Reading substitutions in a minibinder against a Streptomyces CBM6 domain-containing protein

The target is a CBM6 domain-containing protein from Streptomyces, possibly just one domain of it: MNTRADFRMIRFNQRIGARTPPSGFVAGSSRYVGTETTAEEFEIDTAPVGDGYLVMQVYGVNFTGHRVLINGRDLPDFDIAAGPQGQVLWQTWMDPIEEGILKQGSNTIQIQHGTTSSRRVDNFIVRDVVVHWREAADGGTQDGGDAQNQW

The starting design is a 68-residue minibinder: SGNKMIVIVLYDKERNEGMIIVFKKIPPGLPSTIDWITPGAKRQIDVFEITSEEELKEVEKYLERLKS

Modelled complex:
Amino acid sequence: MNTRADFRMIRFNQRIGARTPPSGFVAGSSRYVGTETTAEEFEIDTAPVGDGYLVMQVYGVNFTGHRVLINGRDLPDFDIAAGPQGQVLWQTWMDPIEEGILKQGSNTIQIQHGTTSSRRVDNFIVRDVVVHWREAADGGTQDGGDAQNQW
Amino acid sequence: SGNKMIVIVLYDKERNEGMIIVFKKIPPGLPSTIDWITPGAKRQIDVFEITSEEELKEVEKYLERLKS
Repeated sequence: MNTRADFRMIRFNQRIGARTPPSGFVAGSSRYVGTETTAEEFEIDTAPVGDGYLVMQVYGVNFTGHRVLINGRDLPDFDIAAGPQGQVLWQTWMDPIEEGILKQGSNTIQIQHGTTSSRRVDNFIVRDVVVHWREAADGGTQDGGDAQNQW
Repeated sequence: SGNKMIVIVLYDKERNEGMIIVFKKIPPGLPSTIDWITPGAKRQIDVFEITSEEELKEVEKYLERLKS
């Protein structure tokens, strides 16, 4: 089967955490949103085939457990890893989106501050996010699975 | 090798918007599962292997050329 990649770029530029960021945190032009981003809508024109991929640019994440929700469902295997201890830096994360989570038509994505037993507040920015998927290409005939679904 | 960075250029022709994603450490699965490189009518994805910030500047110039 012939497939092609498609994607959507979601520019959050939203800051999660304490209203006043800690010393040394560079908030820049980010918008403070409290404990969760807005739920951003994006359209998928053609039904996804197989897994998709999520890429996120984050700044200042200090502990794990923050949540990514697609279509209101928590991505159980996607976990924004903490940066090196004591460093506030930009990181890029990529992880698969299990088949069946993305759908043709309207989708949403949102990031939420995780819940920890320590009740610590993490301060971080979600800047740019890419949702990537594969779909049947124009004029292609589906004759079975293809190598792009090897995950 | 040990200095390589993977740079992904995403360009949406319909909106004339682009984004550059840099992986400073090559994810274990990325080279074997990179299946999202496709030129397309509405949106395109390009992938570059680079070893320096000077090459990154060239990738940035490439994106600006796509937007022009």

The site consists mostly of target strands, where nonpolar Phe7, Met9, Val55, Met94 and Val130 lie among charged residues such as Asp6, Arg8, Arg11 and Asp128. The binder meets it with three strands, a helix and loops. Every structure and every change in binding here is computed by a model that scores predicted interfaces, and none is measured. Each variant is made from the incumbent, the best design so far, and compared with it.

1. Q: What does p.Leu10Tyr do in the binder's first strand? A: It is expected to help, and the variant becomes the incumbent. Leucine packs against target Phe7 and Val130. Tyrosine keeps both, reaches target Met9 and His132, and hydrogen-bonds to that histidine. A larger ring with a polar tip seems to suit this nonpolar patch and its polar edge. The pose also shifts, bringing binder Thr33 onto target Tyr53 and binder Glu14 near the like-charged target Asp45.

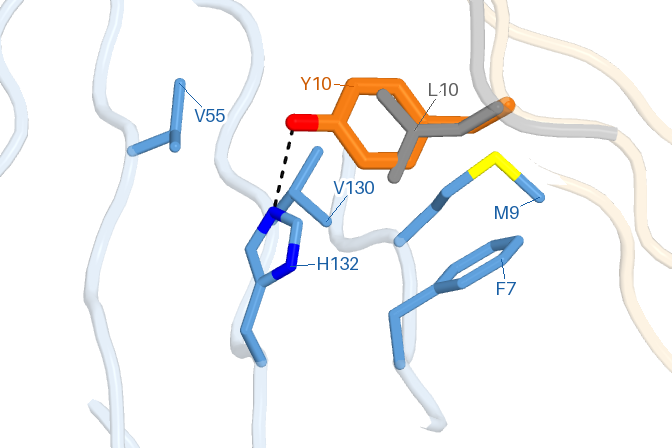
The p.Leu10Tyr substitution, with the old side chain gray, the new one orange, and target Phe7, Met9, Val55, Val130 and His132 blue. Throughout, dashed lines are the polar contacts of just the one model drawn; the text counts only contacts that most of the models share.

2. Q: How does p.Val22Lys/p.Phe23Tyr fare in the second strand? A: The pair is inferior by the score. Binder Val22 makes a backbone hydrogen bond to target Thr92, which Lys22 only grazes. Tyr23 packs against target Val55 and Thr92 just as phenylalanine does. The lost bond is a plausible cause, though neither substitution is tested alone.

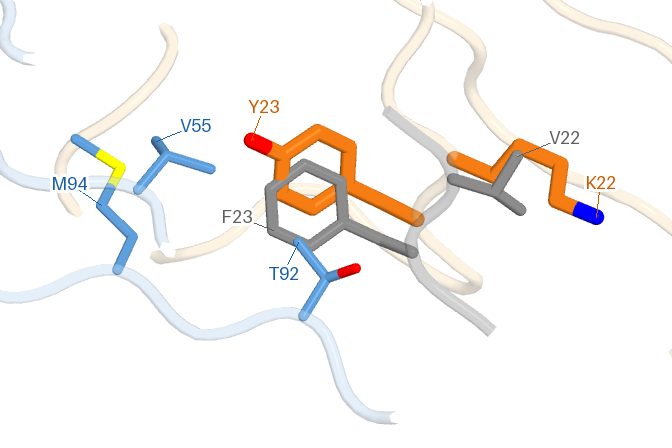
The p.Val22Lys/p.Phe23Tyr substitutions with target Val55, Thr92 and Met94.

3. Q: What follows from p.Asp12Gly/p.Trp36Phe, in the first strand and the helix? A: This is expected to hurt badly. In the incumbent, Asp12 only brushes target Met9, and Trp36 has no consistent partner. The variant cannot be placed on the target with confidence, so there are no new contacts to read. Glycine might loosen the strand, or the smaller ring might unsettle the helix, but both are guesses.

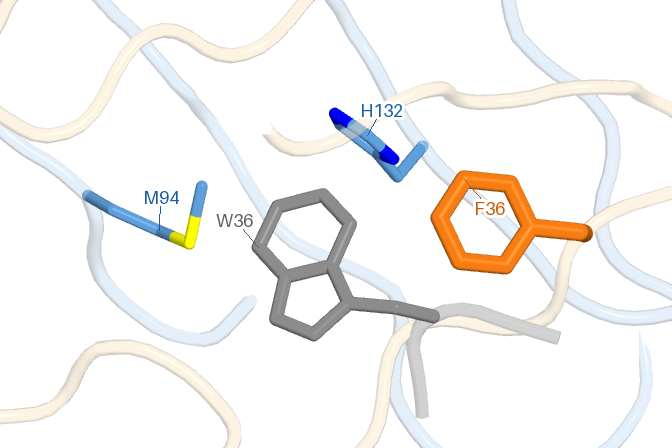
The p.Trp36Phe substitution near target Met94 and His132, with the variant laid onto the earlier design's pose.

4. Q: Does p.Val22Ile matter in the second strand? A: The score is about level, and the incumbent stays. Isoleucine preserves the backbone hydrogen bond to target Thr92. Both residues are beta-branched and comfortable in strands, which may be all this backbone contact needs.

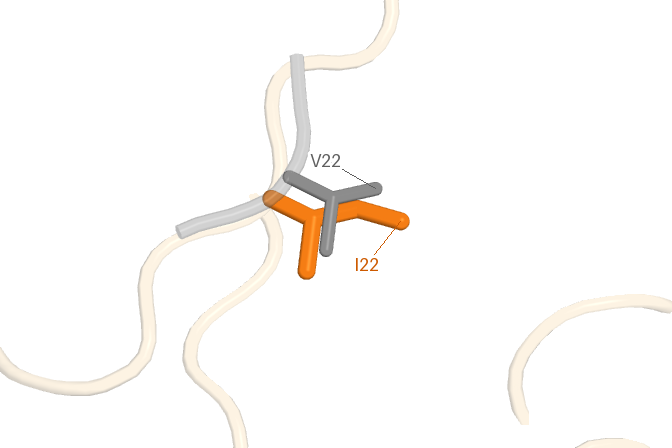
The p.Val22Ile substitution, with no target residue close enough to draw.

5. Q: What about p.Met19Gln, earlier in the same strand? A: The variant is far inferior by the score. Methionine packs against target Met9, Arg11 and Asp128, whereas glutamine keeps only Met9 and Asp128. Binder Glu14 also moves away from target Asp45. The two side chains are similar in length, so a polar amide is probably a poor replacement for methionine's nonpolar end.

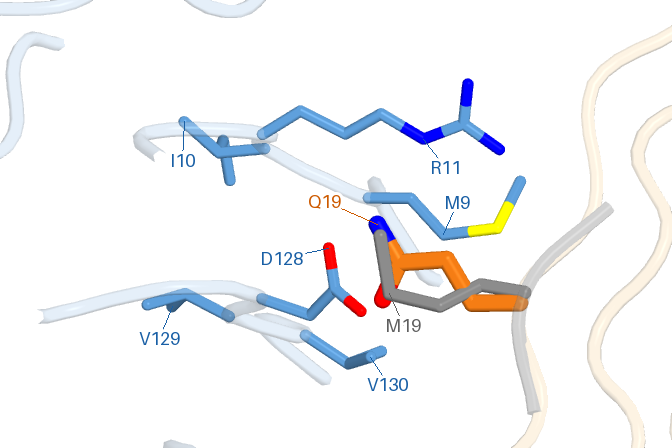
The p.Met19Gln substitution among target Met9, Ile10, Arg11, Asp128, Val129 and Val130.

6. Q: And p.Met19Arg at that position? A: It is expected to hurt a great deal. Arginine packs against target Met9 and Asp128 and forms a salt bridge with the latter. However, methionine's packing on target Arg11 gives way to two positive charges close together. The pose shifts, and binder Gly18 loses its backbone hydrogen bond to Arg11. The salt bridge apparently cannot repay these costs.

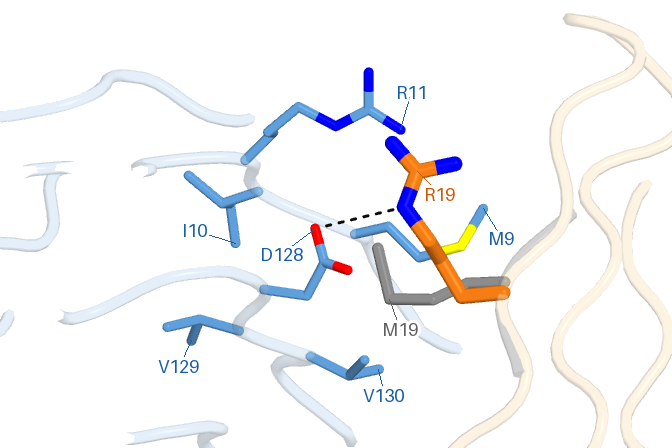
The p.Met19Arg substitution among target Met9, Ile10, Arg11, Asp128, Val129 and Val130.

7. Q: How does the second strand take p.Glu17Ile/p.Gly18Tyr? A: By the score, the result is much inferior. Beforehand, Glu17 skims target Met9 and Gly18 hydrogen-bonds through its backbone to target Arg11. Afterwards, the model finds no reliable arrangement of the complex. A bulky ring may not fit where glycine sits, although the isoleucine could share the blame.

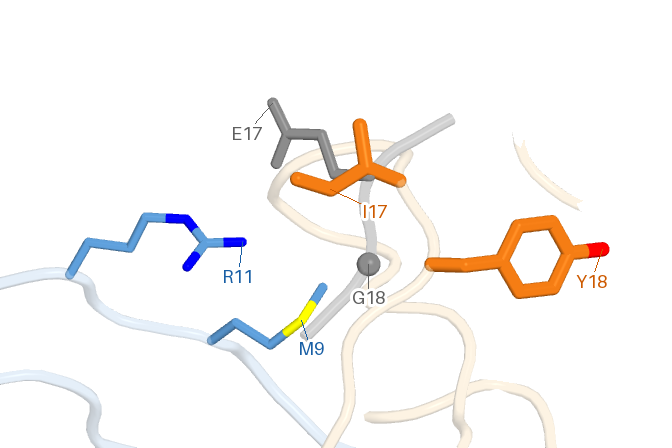
The p.Glu17Ile/p.Gly18Tyr substitutions near target Met9 and Arg11, with the variant laid onto the earlier design's pose.

8. Q: What does p.Ile34Met do in the helix? A: It is expected to make little difference and is not kept. Neither side chain has a lasting contact with the target. The pose shifts and binder Trp36 picks up packing against target Ala5, without a clear benefit.

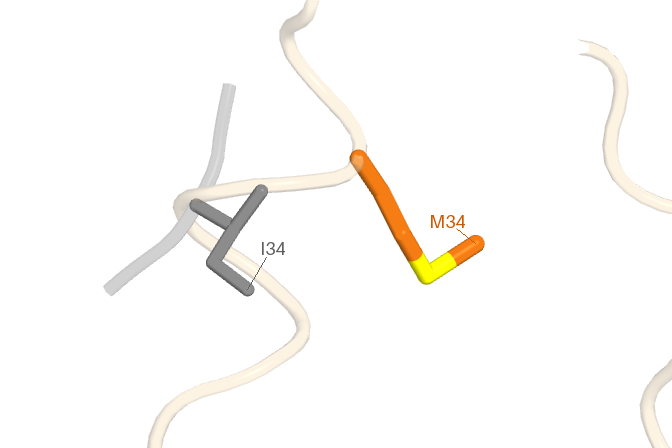
The p.Ile34Met substitution, with the old binder laid onto the new pose and no target residue close enough to draw.

9. Q: What happens with p.Arg43Val, in the loop before the third strand? A: This is expected to hurt severely. Arginine packs against target Asp6 and Phe7 and forms salt bridges with target Asp6 and Asp45. Valine retains only Phe7, and the pose moves. Losing both bridges likely outweighs any relief from removing a positive charge near target Arg8.

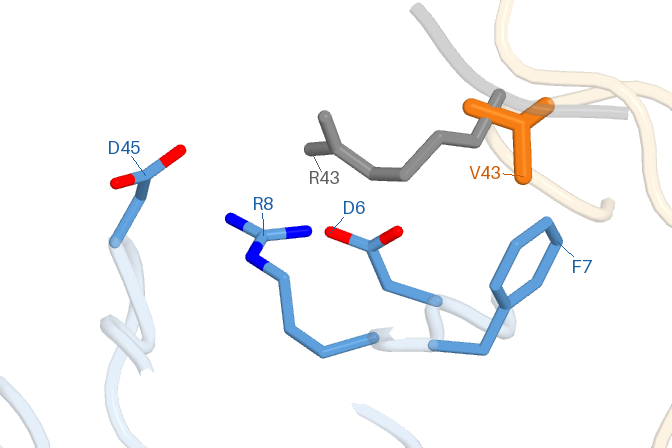
The p.Arg43Val substitution with target Asp6, Phe7, Arg8 and Asp45.

10. Q: Where does p.Ile37Gln, in the helix, leave the design? A: The variant roughly ties with the incumbent, which remains in place. Isoleucine and glutamine each make only glancing contact with target Ala5. In this pose, the position seems too peripheral for polarity to matter much.

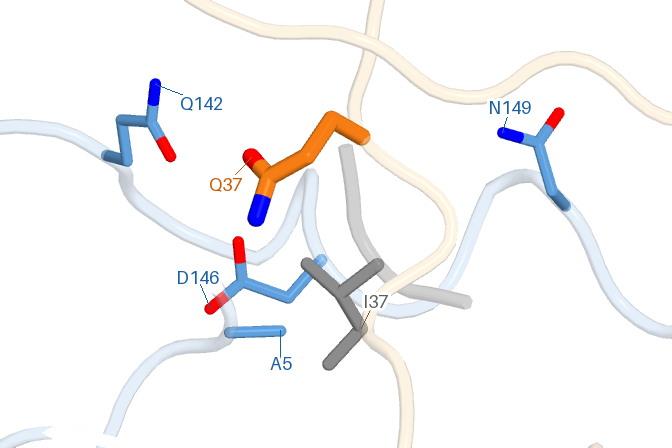
The p.Ile37Gln substitution with target Ala5, Gln142, Asp146 and Asn149, the old binder laid onto the new pose.

11. Q: How does p.Glu17Ile/p.Met19Val compare, with both substitutions in the second strand? A: It is inferior by the score. Ile17 packs against target Met9 and Arg11, improving on glutamate's light touch, and Val19 keeps all three of methionine's partners. Yet binder Gly18 loses its backbone hydrogen bond to Arg11, and binder Glu14 leaves the vicinity of target Asp45. Extra packing may not compensate for that bond, but the two substitutions' effects cannot be separated.

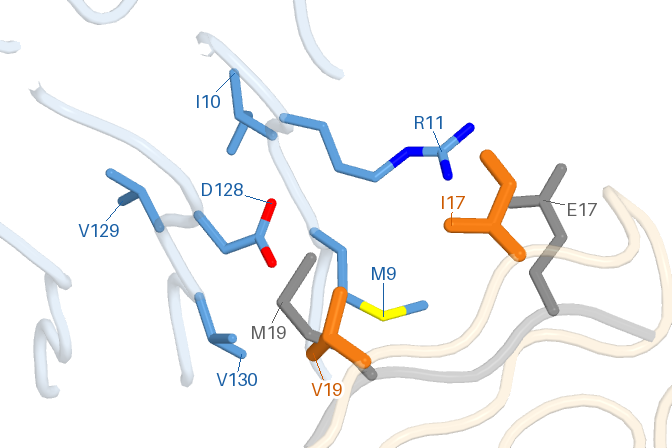
The p.Glu17Ile/p.Met19Val substitutions among target Met9, Ile10, Arg11, Asp128, Val129 and Val130.

12. Q: What comes of p.Tyr11Phe/p.Arg43Met, in the first strand and a loop? A: The pair is expected to hurt greatly. Tyr11 grazes target Phe7, and Phe11 grazes both Phe7 and Met9. Met43 packs against Phe7 but lacks arginine's salt bridges to target Asp6 and Asp45. Binder Glu14 again moves away from Asp45. Together with the valine result, this suggests that position 43 needs charge as well as length, though Phe11 may contribute.

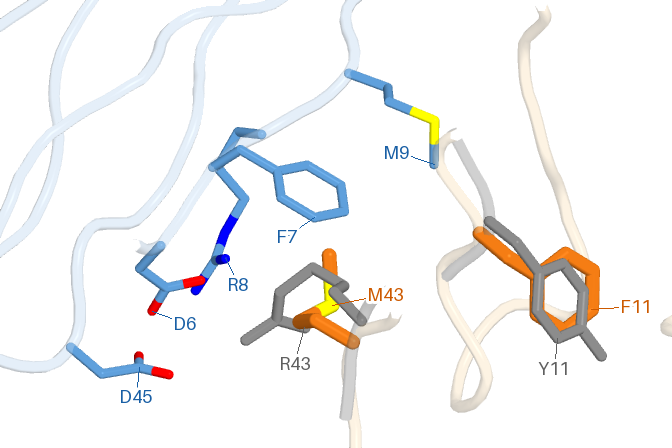
The p.Tyr11Phe/p.Arg43Met substitutions with target Asp6, Phe7, Arg8, Met9 and Asp45.

13. Q: What does p.Lys24Tyr do in the loop after the second strand? A: The variant is superior by the score and takes over as incumbent. Lysine has no regular partner, while tyrosine packs against target Trp90, ring against ring. The pose shifts too: binder Thr33 reaches target Met94, and binder Trp36 gains packing and a backbone hydrogen bond with target Arg134. In exchange, binder Phe23 and Arg43 stop packing on target Val55 and Asp6 respectively, and binder Asp35 loses a salt bridge to Arg134. The gain may reflect this resettling as much as the aromatic contact.

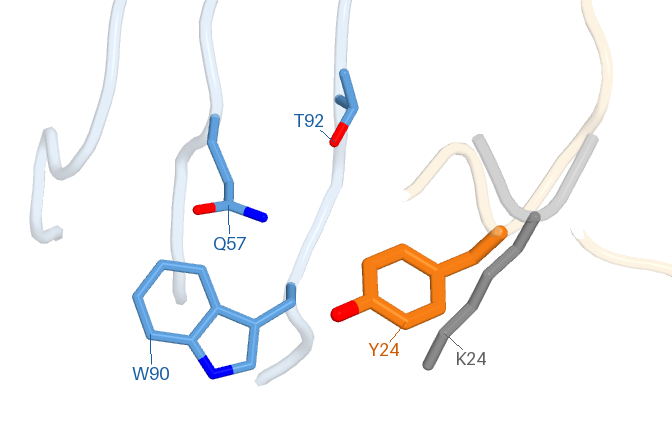
The p.Lys24Tyr substitution with target Gln57, Trp90 and Thr92.

14. Q: How does p.Met19Arg fare on this incumbent? A: It is far inferior by the score. Arginine now keeps methionine's packing against target Met9, Arg11 and Asp128 and adds a salt bridge to Asp128, but its charge still sits near Arg11. As the pose shifts, binder Tyr24 leaves target Trp90, binder Ile37 leaves target His132, and binder Trp36 loses its backbone bond to target Arg134. Keeping the same neighbors seems insufficient when the side chain is this polar.

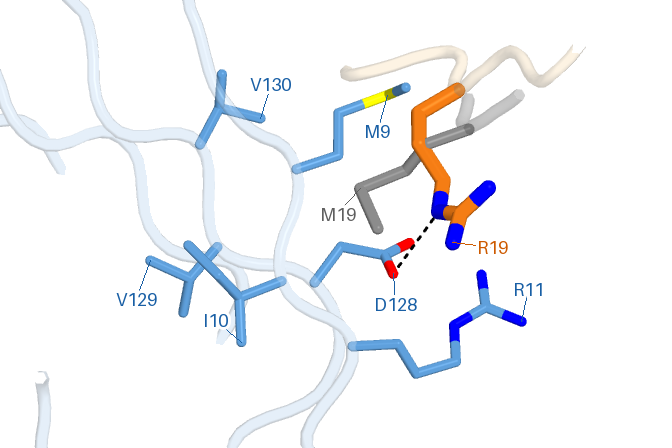
The p.Met19Arg substitution beside target Met9, Ile10, Arg11, Asp128, Val129 and Val130.

15. Q: What is the effect of p.Arg15Thr, in the loop between the first two strands? A: It is expected to hurt. Arginine lies near the like-charged target Arg8, while threonine makes no sustained contact, so the local chemistry does not explain the result. The shifted pose may: binder Tyr24 and Thr33 lose their packing on target Trp90 and Met94 respectively, and binder Trp36 loses its backbone bond to target Arg134.

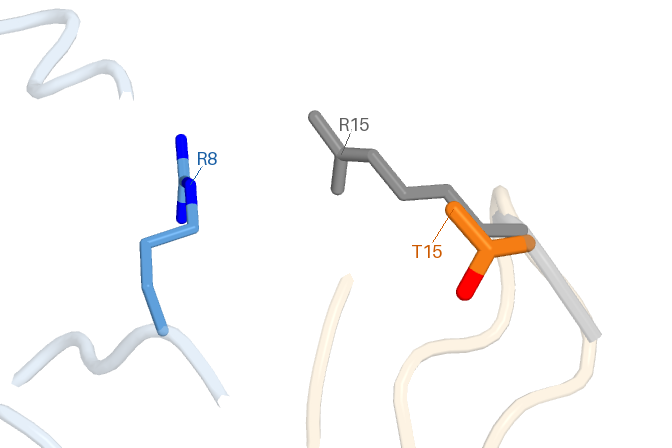
The p.Arg15Thr substitution with target Arg8.

16. Q: What about p.Glu17Asn in the second strand? A: The score marks it as inferior. Both side chains only brush target Met9, but the pose changes, pulling binder Phe23 off target Met94 and binder Tyr24 off target Trp90. Every replacement tried at position 17 removes a negative charge, which might be useful on this arginine-rich surface, although no salt bridge supports that idea.

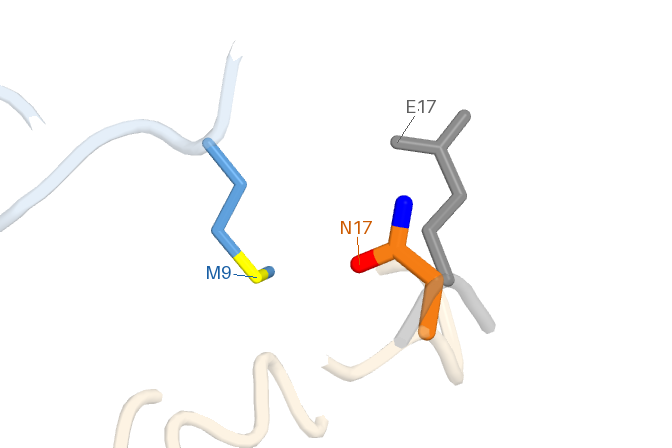
The p.Glu17Asn substitution with target Met9.

17. Q: How does p.Pro39Lys/p.Glu49Leu fare, in the loop after the helix and in the third strand? A: The pair is expected to help, and the variant becomes the incumbent. Proline packs against target Phe7, whereas Lys39 makes a backbone hydrogen bond to target Arg134. Position 49 has no steady partner before or after. Binder Trp36 gains packing on target Trp133, and binder Lys42 packs against target Arg4 despite their like charges, while binder Tyr24 leaves target Trp90. Removing proline may free the loop to settle differently, but neither substitution can take the credit alone.

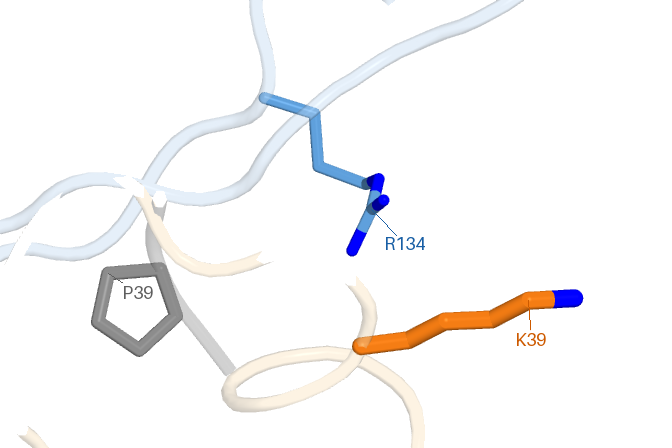
The p.Pro39Lys substitution with target Arg134, the old binder laid onto the new pose.

The best design overall carries p.Leu10Tyr/p.Lys24Tyr/p.Pro39Lys/p.Glu49Leu. It is far superior to the start by the score, and its predicted interface is confident.

Its sequence is: SGNKMIVIVYYDKERNEGMIIVFYKIPPGLPSTIDWITKGAKRQIDVFLITSEEELKEVEKYLERLKS

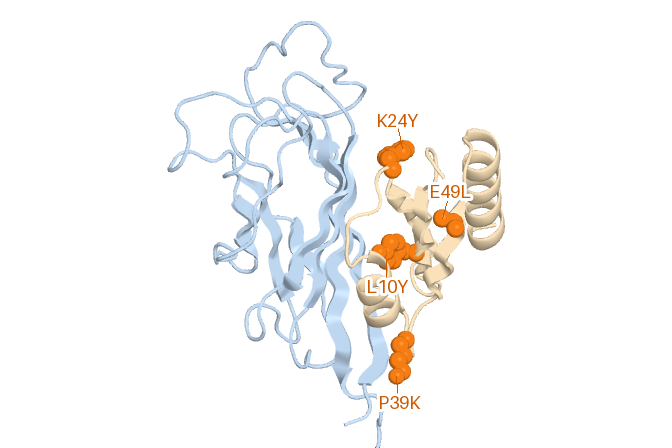
The whole final complex, with the target pale blue, the binder pale orange, and side chains that differ from the start as orange spheres.

What does this target want from a binder? The predictions favor tyrosine at binder position 10, covering target Phe7, Met9 and Val130 and hydrogen-bonding to His132. They favor methionine at 19, against target Met9, Arg11 and Asp128, and arginine at 43, bridging target Asp6 and Asp45. Glycine at 18 and a beta-branched residue at 22 accompany the backbone bonds to target Arg11 and Thr92.

Around these, binder Ile21, Phe23, Leu30 and Ile45 supply nonpolar packing on target Val55, Val130, Met94 and Phe7. In the final model, binder Trp36 lies against target Asp51 to Tyr53 and His132 to Arg134, and binder Lys42 forms salt bridges with target Asp6 and Glu135, though neither position is tested alone. Tyr24 is favored even though its Trp90 contact does not last, and Lys39 and Leu49 are supported only as a pair. Binder positions 34 and 37 tolerate the substitutions tried.

The predictions argue against polar or positive side chains at binder position 19, uncharged ones at 43, and probably bulk at 18. They also favor leaving binder Arg15 and Glu17 in place, since replacing even these lightly engaged residues costs modelled contacts elsewhere.